# Designing a minibinder for diphthamide biosynthesis protein 3

The surface that the binder covered on eukaryotic diphthamide biosynthesis protein 3 was largely acidic, with a few hydrophobic side chains among its glutamates and aspartates. All structures and changes in binding described here were computed from modelled interfaces, not measured.

Target sequence: MSFYDEIEIEDMIFDADQGILTYPCPCGDKFQIALDDLKDGEEVAVCPSCSLMIKVIFDPEDLEQFEES

Starting binder, 83 residues: PNPPPSPEEAAKIELLMRIARNARARLEAAIDAGVSPDSAEMRAIREKVRRMIARLERRERENPGYRRARRLIEEMRRLLARA

Computed backbone of the complex, before any changes:
């Protein structure tokens, strides 16, 4: 799989209301991935506008730092 | 004047520090428990700590609000030398 970039999870922004992490996309939109999907083992955030993909670099224990489940 | 970091930057700093302190705590606990330095468990913990050092050093260069990171980096490097 070919990624536009690999992004450390601490560089993403957590939107607590939507339960998603975001990262700026060069097209002007944002890469998005749900926190729950990360908990389930998904690593790929996709930009809904241009379909570029980034790999989110994290370990499962890091997810505890965003919120308590 | 010394403007504070934006709320967004402050949140990123806080998250990185929490992740890094947890990684240090895992390494310290593994050393104290006598986990073999050659085990897959210890290798993974050391690699996480090395990644956190690199991330902290990058952020420290970019933002003076990372003063605490210097001590954490030194502690993690000292623990790596023991493991």
């Amino acid at each position: 799989m070919s990624f536009y970039d690999e992004i450390e999870i601490e560089d993403m922004i957590f939107d607590a209301d939507q339960g998603i992490l975001t990262y700026p996309c060069p097209c002007g939109d944002k890469f998005q991935i749900a926190l729950d999907d990360l908990k389930d083992g998904e690593e790929v955030a996709v930009c809904p506008s241009c379909s570029l993909m980034i790999k989110v670099i994290f370990d499962p224990e890091d997810l505890e730092q965003f919120e308590e489940s | 004047p010394n403007p504070p970091p934006s709320p967004e930057e402050a949140a990123k700093i806080e998250l990185l520090m929490r992740i890094a302190r947890n990684a240090r705590a895992r390494l310290e606990a593994a050393i104290d428990a006598g986990v073999s330095p050659d085990s897959a468990e210890m290798r993974a913990i050391r690699e996480k700590v090395r990644r956190m050092i690199a991330r902290l050093e990058r952020r420290e260069r970019e933002n003076p609000g990372y003063r605490r990171a210097r001590r954490l980096i030194e502690e993690m490097r000292r623990l790596l030398a023991r493991a």

The site joined two stretches of the target, E8 to I13 and D59 to F66. The binder's first helix lay against them mainly through packing, while its second helix supplied most of the salt bridges. Each mutant was made from the running best, initially the starting binder, and compared with it.

## 1. Positions 16 and 55

Changing L to N at position 16 and R to G at position 55 was expected to reduce affinity. L16 had rested against target E10, and R55 had formed salt bridges with target E8 and E10. The mutant could not be placed reliably; lost packing, lost charge or a helix loosened by glycine could each have contributed.

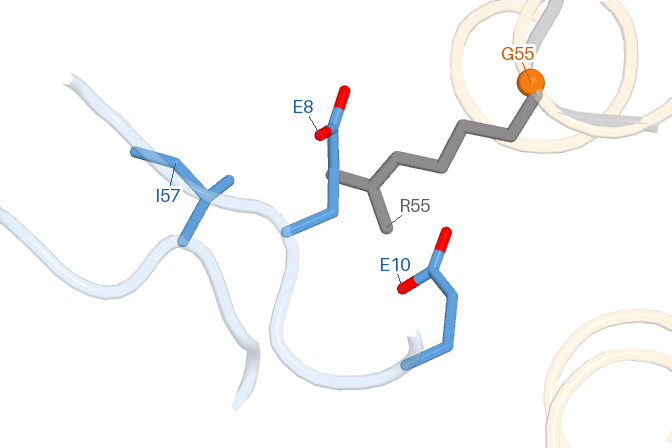
R to G at position 55, overlaid on the earlier pose, with the old side chain gray, the new residue orange and target E8, E10 and I57 blue. Each close-up shows one of several predicted models, with close polar atoms joined by dashes; the discussion ignores those that don't recur across predictions.

## 2. Positions 15, 16, 22 and 59

A mutant combining L to F at position 15, L to W at 16, N to D at 22 and R to Y at 59 scored below the running best. The leucines had covered target E10, with L15 also reaching Q65 and F66, while N22 had grazed target E61 and R59 had paired with target D11. No dependable pose emerged, perhaps because of aromatic bulk or a less positive binding face.

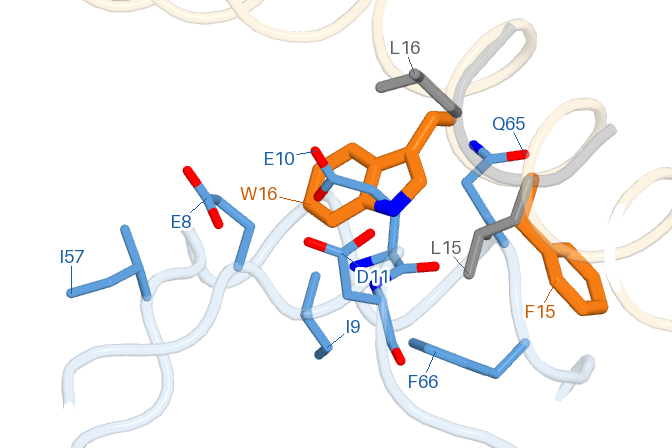
L to F at position 15 and L to W at 16, overlaid on the earlier pose near target E10, Q65 and F66.

## 3. Positions 16 and 22

On their own, L to W at position 16 and N to D at position 22 also scored below the running best. The binding geometry was uncertain, but tryptophan may have crowded target E10, or aspartate may have repelled target E61.

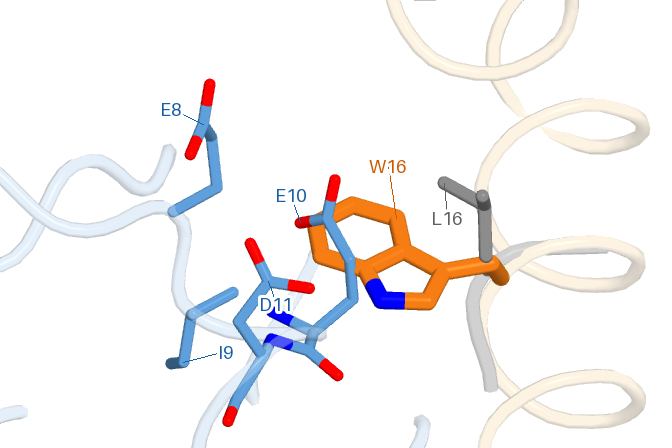
L to W at position 16, overlaid on the earlier pose beside target E8, I9, E10 and D11.

## 4. Position 18

The single substitution R to Y at position 18 was expected to reduce affinity. In the first helix, R18 had leaned on target Q65. Tyrosine gave no trustworthy pose, suggesting that a rigid, neutral ring was a poor stand-in for a flexible, positive chain.

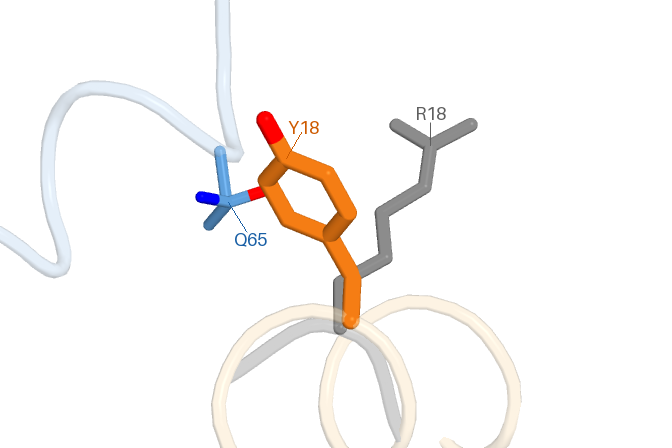
R to Y at position 18, overlaid on the earlier pose beside target Q65.

## 5. Positions 16, 51, 55 and 59

Together, L to Y at position 16, R to H at 51, R to N at 55 and R to H at 59 scored below the running best. L16 had touched target E10, and the second-helix arginines had bridged to target D59, E8, E10 and D11. Asparagine and mostly neutral histidine probably could not replace that attraction, although the new contacts were unresolved.

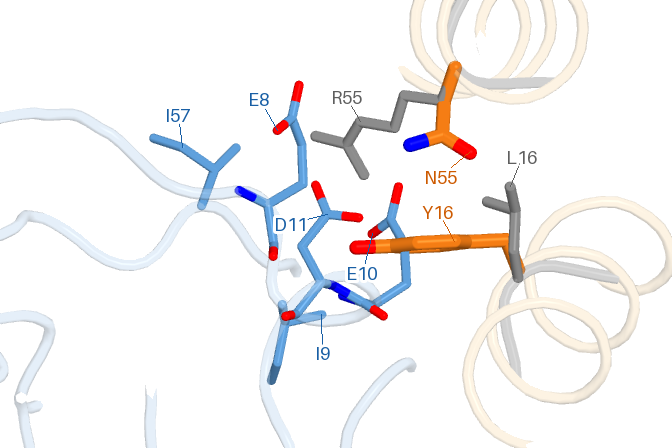
L to Y at position 16 and R to N at 55, overlaid on the earlier pose near target E8, E10 and D11.

## 6. Positions 19 and 22

Changing I to M at position 19 and N to S at position 22 was expected to enhance affinity, and both were carried forward. M19 kept isoleucine's contact with target D62 and also reached target I9. S22 brushed target Q65, where asparagine had brushed E61. The longer, unbranched methionine plausibly fitted better, but neither substitution was tested alone.

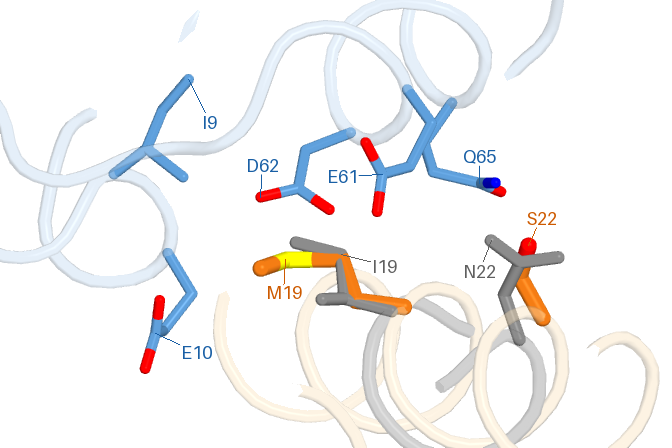
I to M at position 19 and N to S at 22, with target I9, E10, E61, D62 and Q65.

## 7. Positions 12 and 22

With K to A at position 12 and S to R at position 22, the mutant scored far below the new running best. K12 had lain against target D11, and S22 had only skimmed target Q65. In the absence of a reliable pose, both the loss of lysine's reach and charge and the added bulk at 22 remained possible causes.

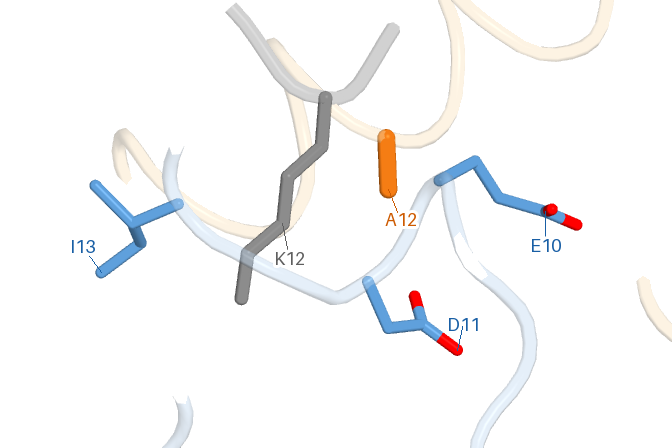
K to A at position 12, with target E10, D11 and I13.

## 8. Position 59

Substituting R to K at position 59 was expected to enhance affinity greatly, and this mutant became the running best. R59, in the second helix, had by now been bridging to target E8, E10 and D11. K59 paired only with D11, and binder R55 lost its salt bridge to target E8. Lysine preserved the positive charge, but these sparser contacts did not explain the gain.

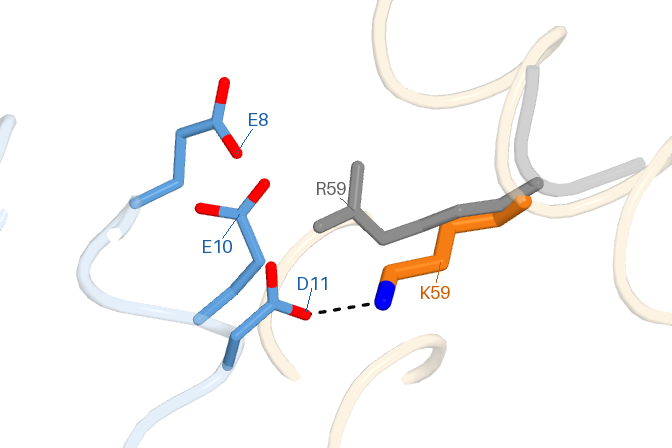
R to K at position 59, with target E8, E10 and D11.

## 9. Positions 8, 15, 22 and 48

The combination of E to A at position 8, L to M at 15, S to R at 22 and K to R at 48 scored far below the running best. Position 8 had no lasting contact before or after, M15 and R48 kept their predecessors' partners, and R22 gained a salt bridge to target E64.

Elsewhere, binder E9 approached the like-charged target D11, R18 lost its packing against target Q65, and M19 shifted from target I9 to Q65. R55 traded packing against target E8 for a bridge to D62. The new salt bridges did not ensure a better prediction, and no single cause stood out.

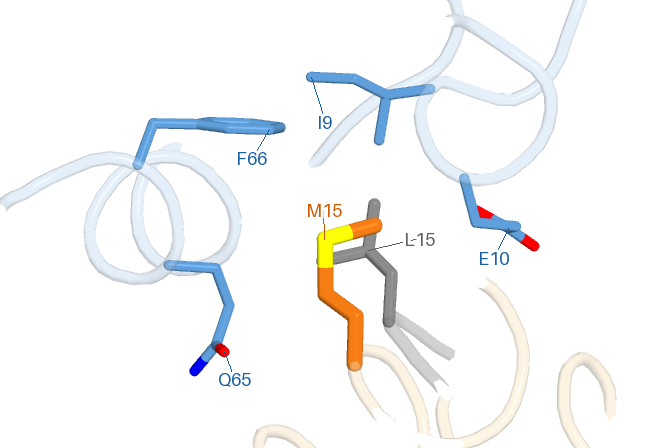
L to M at position 15, with target I9, E10, Q65 and F66.

## 10. Positions 8, 15, 58 and 59

Changing E to L at position 8, L to F at 15, R to K at 58 and K to R at 59 was expected to reduce affinity sharply. Binder E8 had lacked a steady partner, L15 had nestled against target E10, Q65 and F66, and R58 and K59 had paired with target E8 and D11, respectively. The new pose was uncertain. Undoing the favorable lysine at 59 probably contributed, and phenylalanine may have fitted poorly.

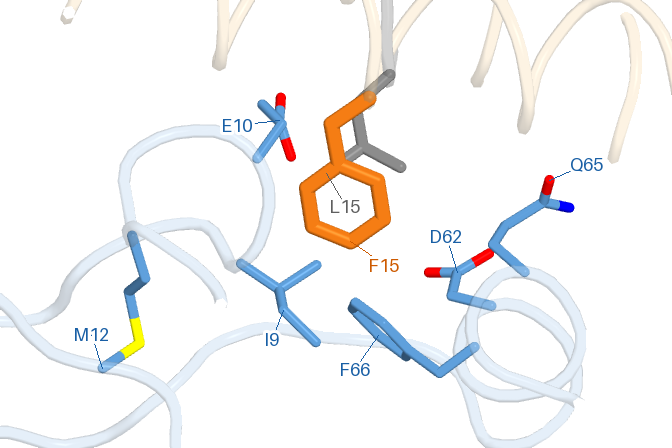
L to F at position 15, with target I9, E10, M12, D62, Q65 and F66.

## 11. Positions 8 and 19

The mutant carrying E to R at position 8 and M to G at position 19 scored far below the running best. It had no well-defined pose. Since binder E8 had made no lasting contact, the likelier cause was glycine, which removed the side chain touching target I9 and D62 and tends to destabilize helices.

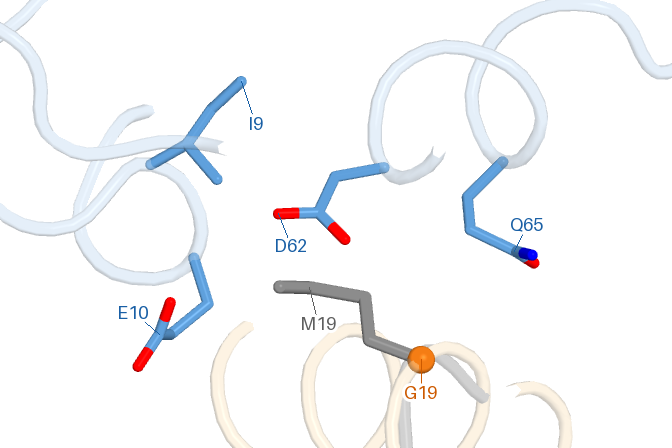
M to G at position 19, overlaid on the earlier pose near target I9, E10, D62 and Q65.

## 12. Position 48

By itself, K to I at position 48 was expected to reduce affinity greatly. From the second helix, K48 had formed salt bridges with target D59, E61 and D62. Isoleucine cannot pair with carboxylates, and the lack of a credible pose suggested that this acidic cluster needed a positive partner.

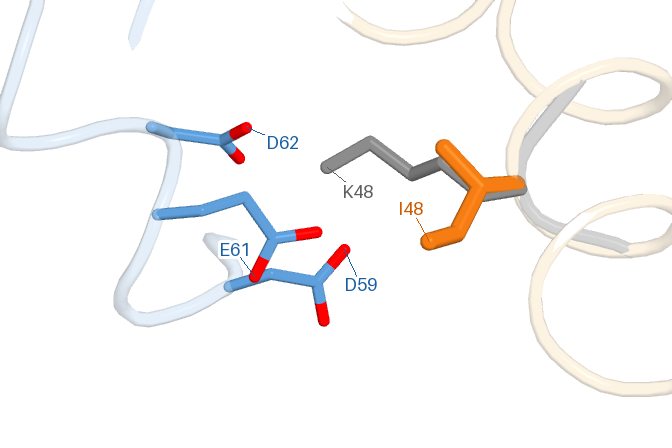
K to I at position 48, overlaid on the earlier pose beside target D59, E61 and D62.

## 13. Positions 12, 18, 48 and 55

A mutant with K to R at position 12, R to K at 18, K to L at 48 and R to K at 55 scored far below the running best. K12 had contacted target E10 and D11, R18 target Q65, and R55 target E8 and E10. Those swaps conserved charge, so leucine facing the acidic cluster at 48 was the leading suspect, though the new contacts could not be established.

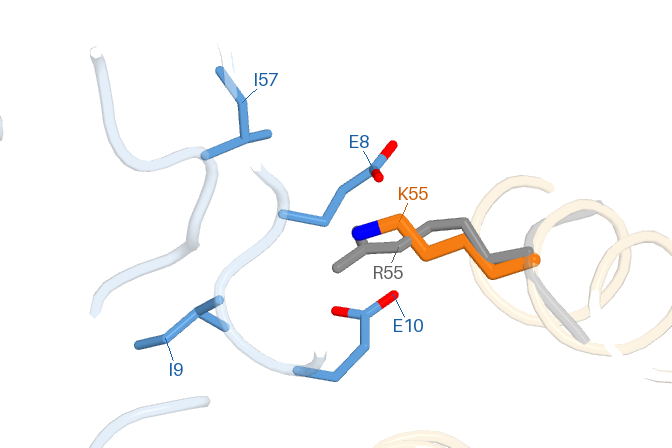
R to K at position 55, overlaid on the earlier pose near target E8, I9, E10 and I57.

## 14. Position 17

The substitution M to I at position 17 scored below the running best. Neither side chain steadily touched the target from this first-helix position, so the contacts offered no explanation.

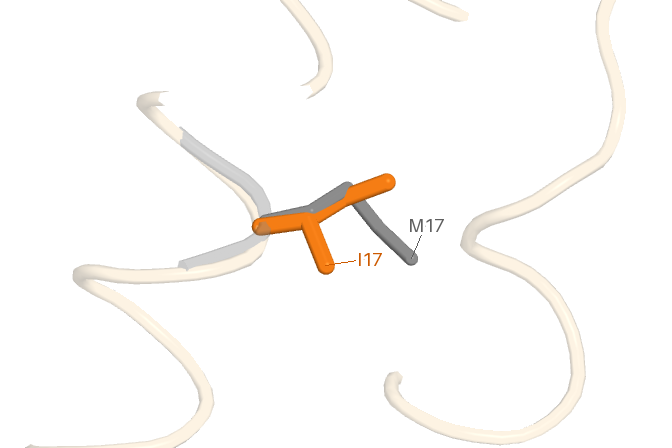
M to I at position 17, with no target residue near enough to be drawn.

## 15. Positions 28, 48, 71 and 76

Combining E to R at position 28, K to R at 48, R to E at 71 and M to L at 76 was expected to enhance affinity, and all were carried forward. R48 retained the bridges to target D59, E61 and D62 and added packing against E61. Position 28 in the first helix and positions 71 and 76 in the third had no steady target contacts.

Meanwhile, M19 moved from target I9 to Q65 and F66, and binder E9 neared target D11. Target E8 lost its packing with R55 and its bridge to R58. Arginine's broad charged group may have suited the acidic cluster, but its effect was not isolated.

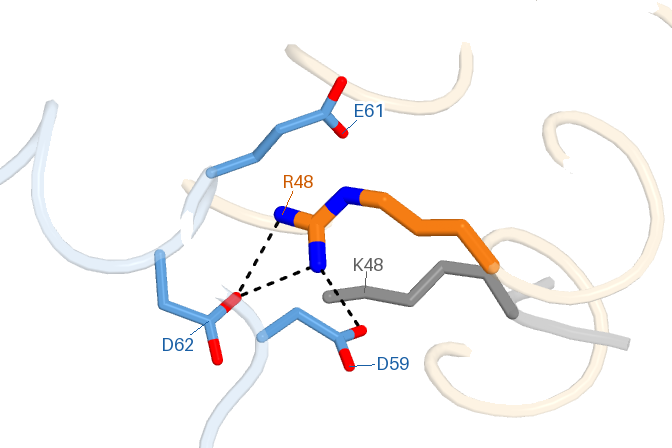
K to R at position 48, with target D59, E61 and D62.

## 16. Positions 15 and 59

Pairing L to F at position 15 with K to R at position 59 gave a mutant that scored far below the new running best. L15 had sat against target Q65 and F66, and K59 had bridged to target D11. No reliable pose was found. Mutant 8 suggested that restoring arginine was costly, leaving phenylalanine's share unknown.

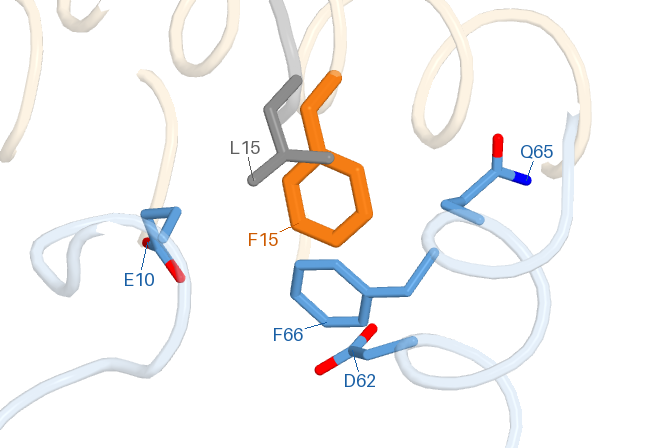
L to F at position 15, with target E10, D62, Q65 and F66.

## 17. Positions 8, 18, 26 and 48

Changing E to Y at position 8, R to I at 18, R to K at 26 and R to Q at 48 was expected to reduce affinity steeply. Binder E8 had only grazed target I13, but R18 had hydrogen-bonded to target Q65, R26 had paired with target E61, and R48 had engaged the acidic cluster. Although the mutant's placement was uncertain, losing positive side chains at 18 and 48 was a plausible cause, consistent with mutants 4 and 12.

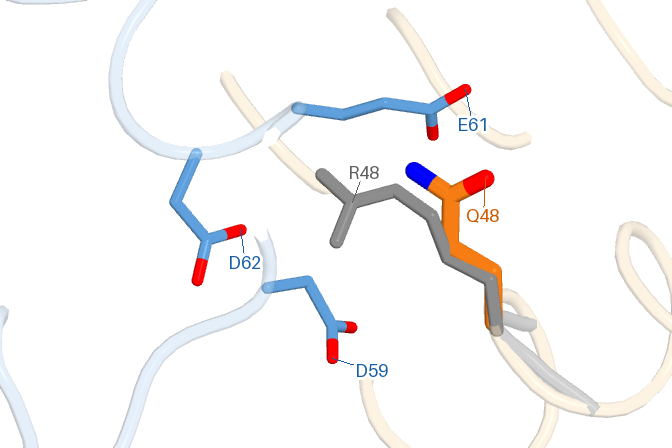
R to Q at position 48, overlaid on the earlier pose beside target D59, E61 and D62.

## The final design and what the predictions favored

Mutant 15, which inherited the substitutions of mutants 6 and 8, was the overall best. It scored far above the starting binder and had a confidently predicted interface.

Final sequence: PNPPPSPEEAAKIELLMRMARSARARLRAAIDAGVSPDSAEMRAIRERVRRMIARLERKERENPGYRRARELIEELRRLLARA

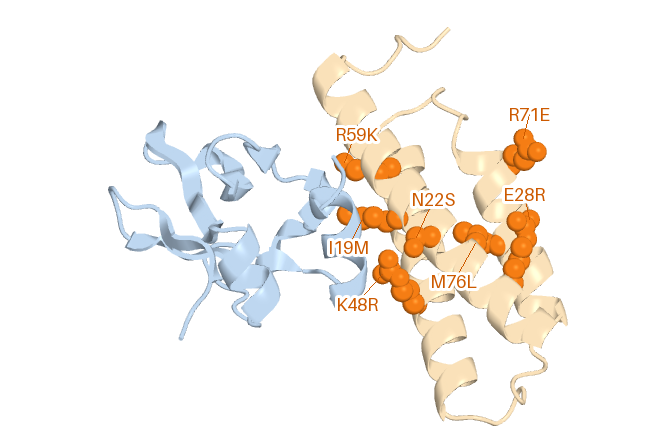
The whole final complex, with the target pale blue, the binder pale orange and side chains that differ from the start as orange spheres.

The predictions favored a positive second helix facing the target's acids. Position 48 needed lysine or arginine against target D59, E61 and D62, while R51, R55 and R58 supplied further salt bridges. At 59, beside target D11, lysine was strongly preferred to arginine.

On the first helix, the favored design packed nonaromatic hydrophobic side chains, L15, L16 and M19, against target E10, D62, Q65 and F66. These were flanked by positive K12, R18 and R26, with a small serine at 22.

The predictions argued most directly against isoleucine at 48 or 17 and tyrosine at 18. Aromatic rings at 15 or 16, glycine at 19 or 55, and charged residues at 22 also looked best avoided, although that evidence came only from combined substitutions.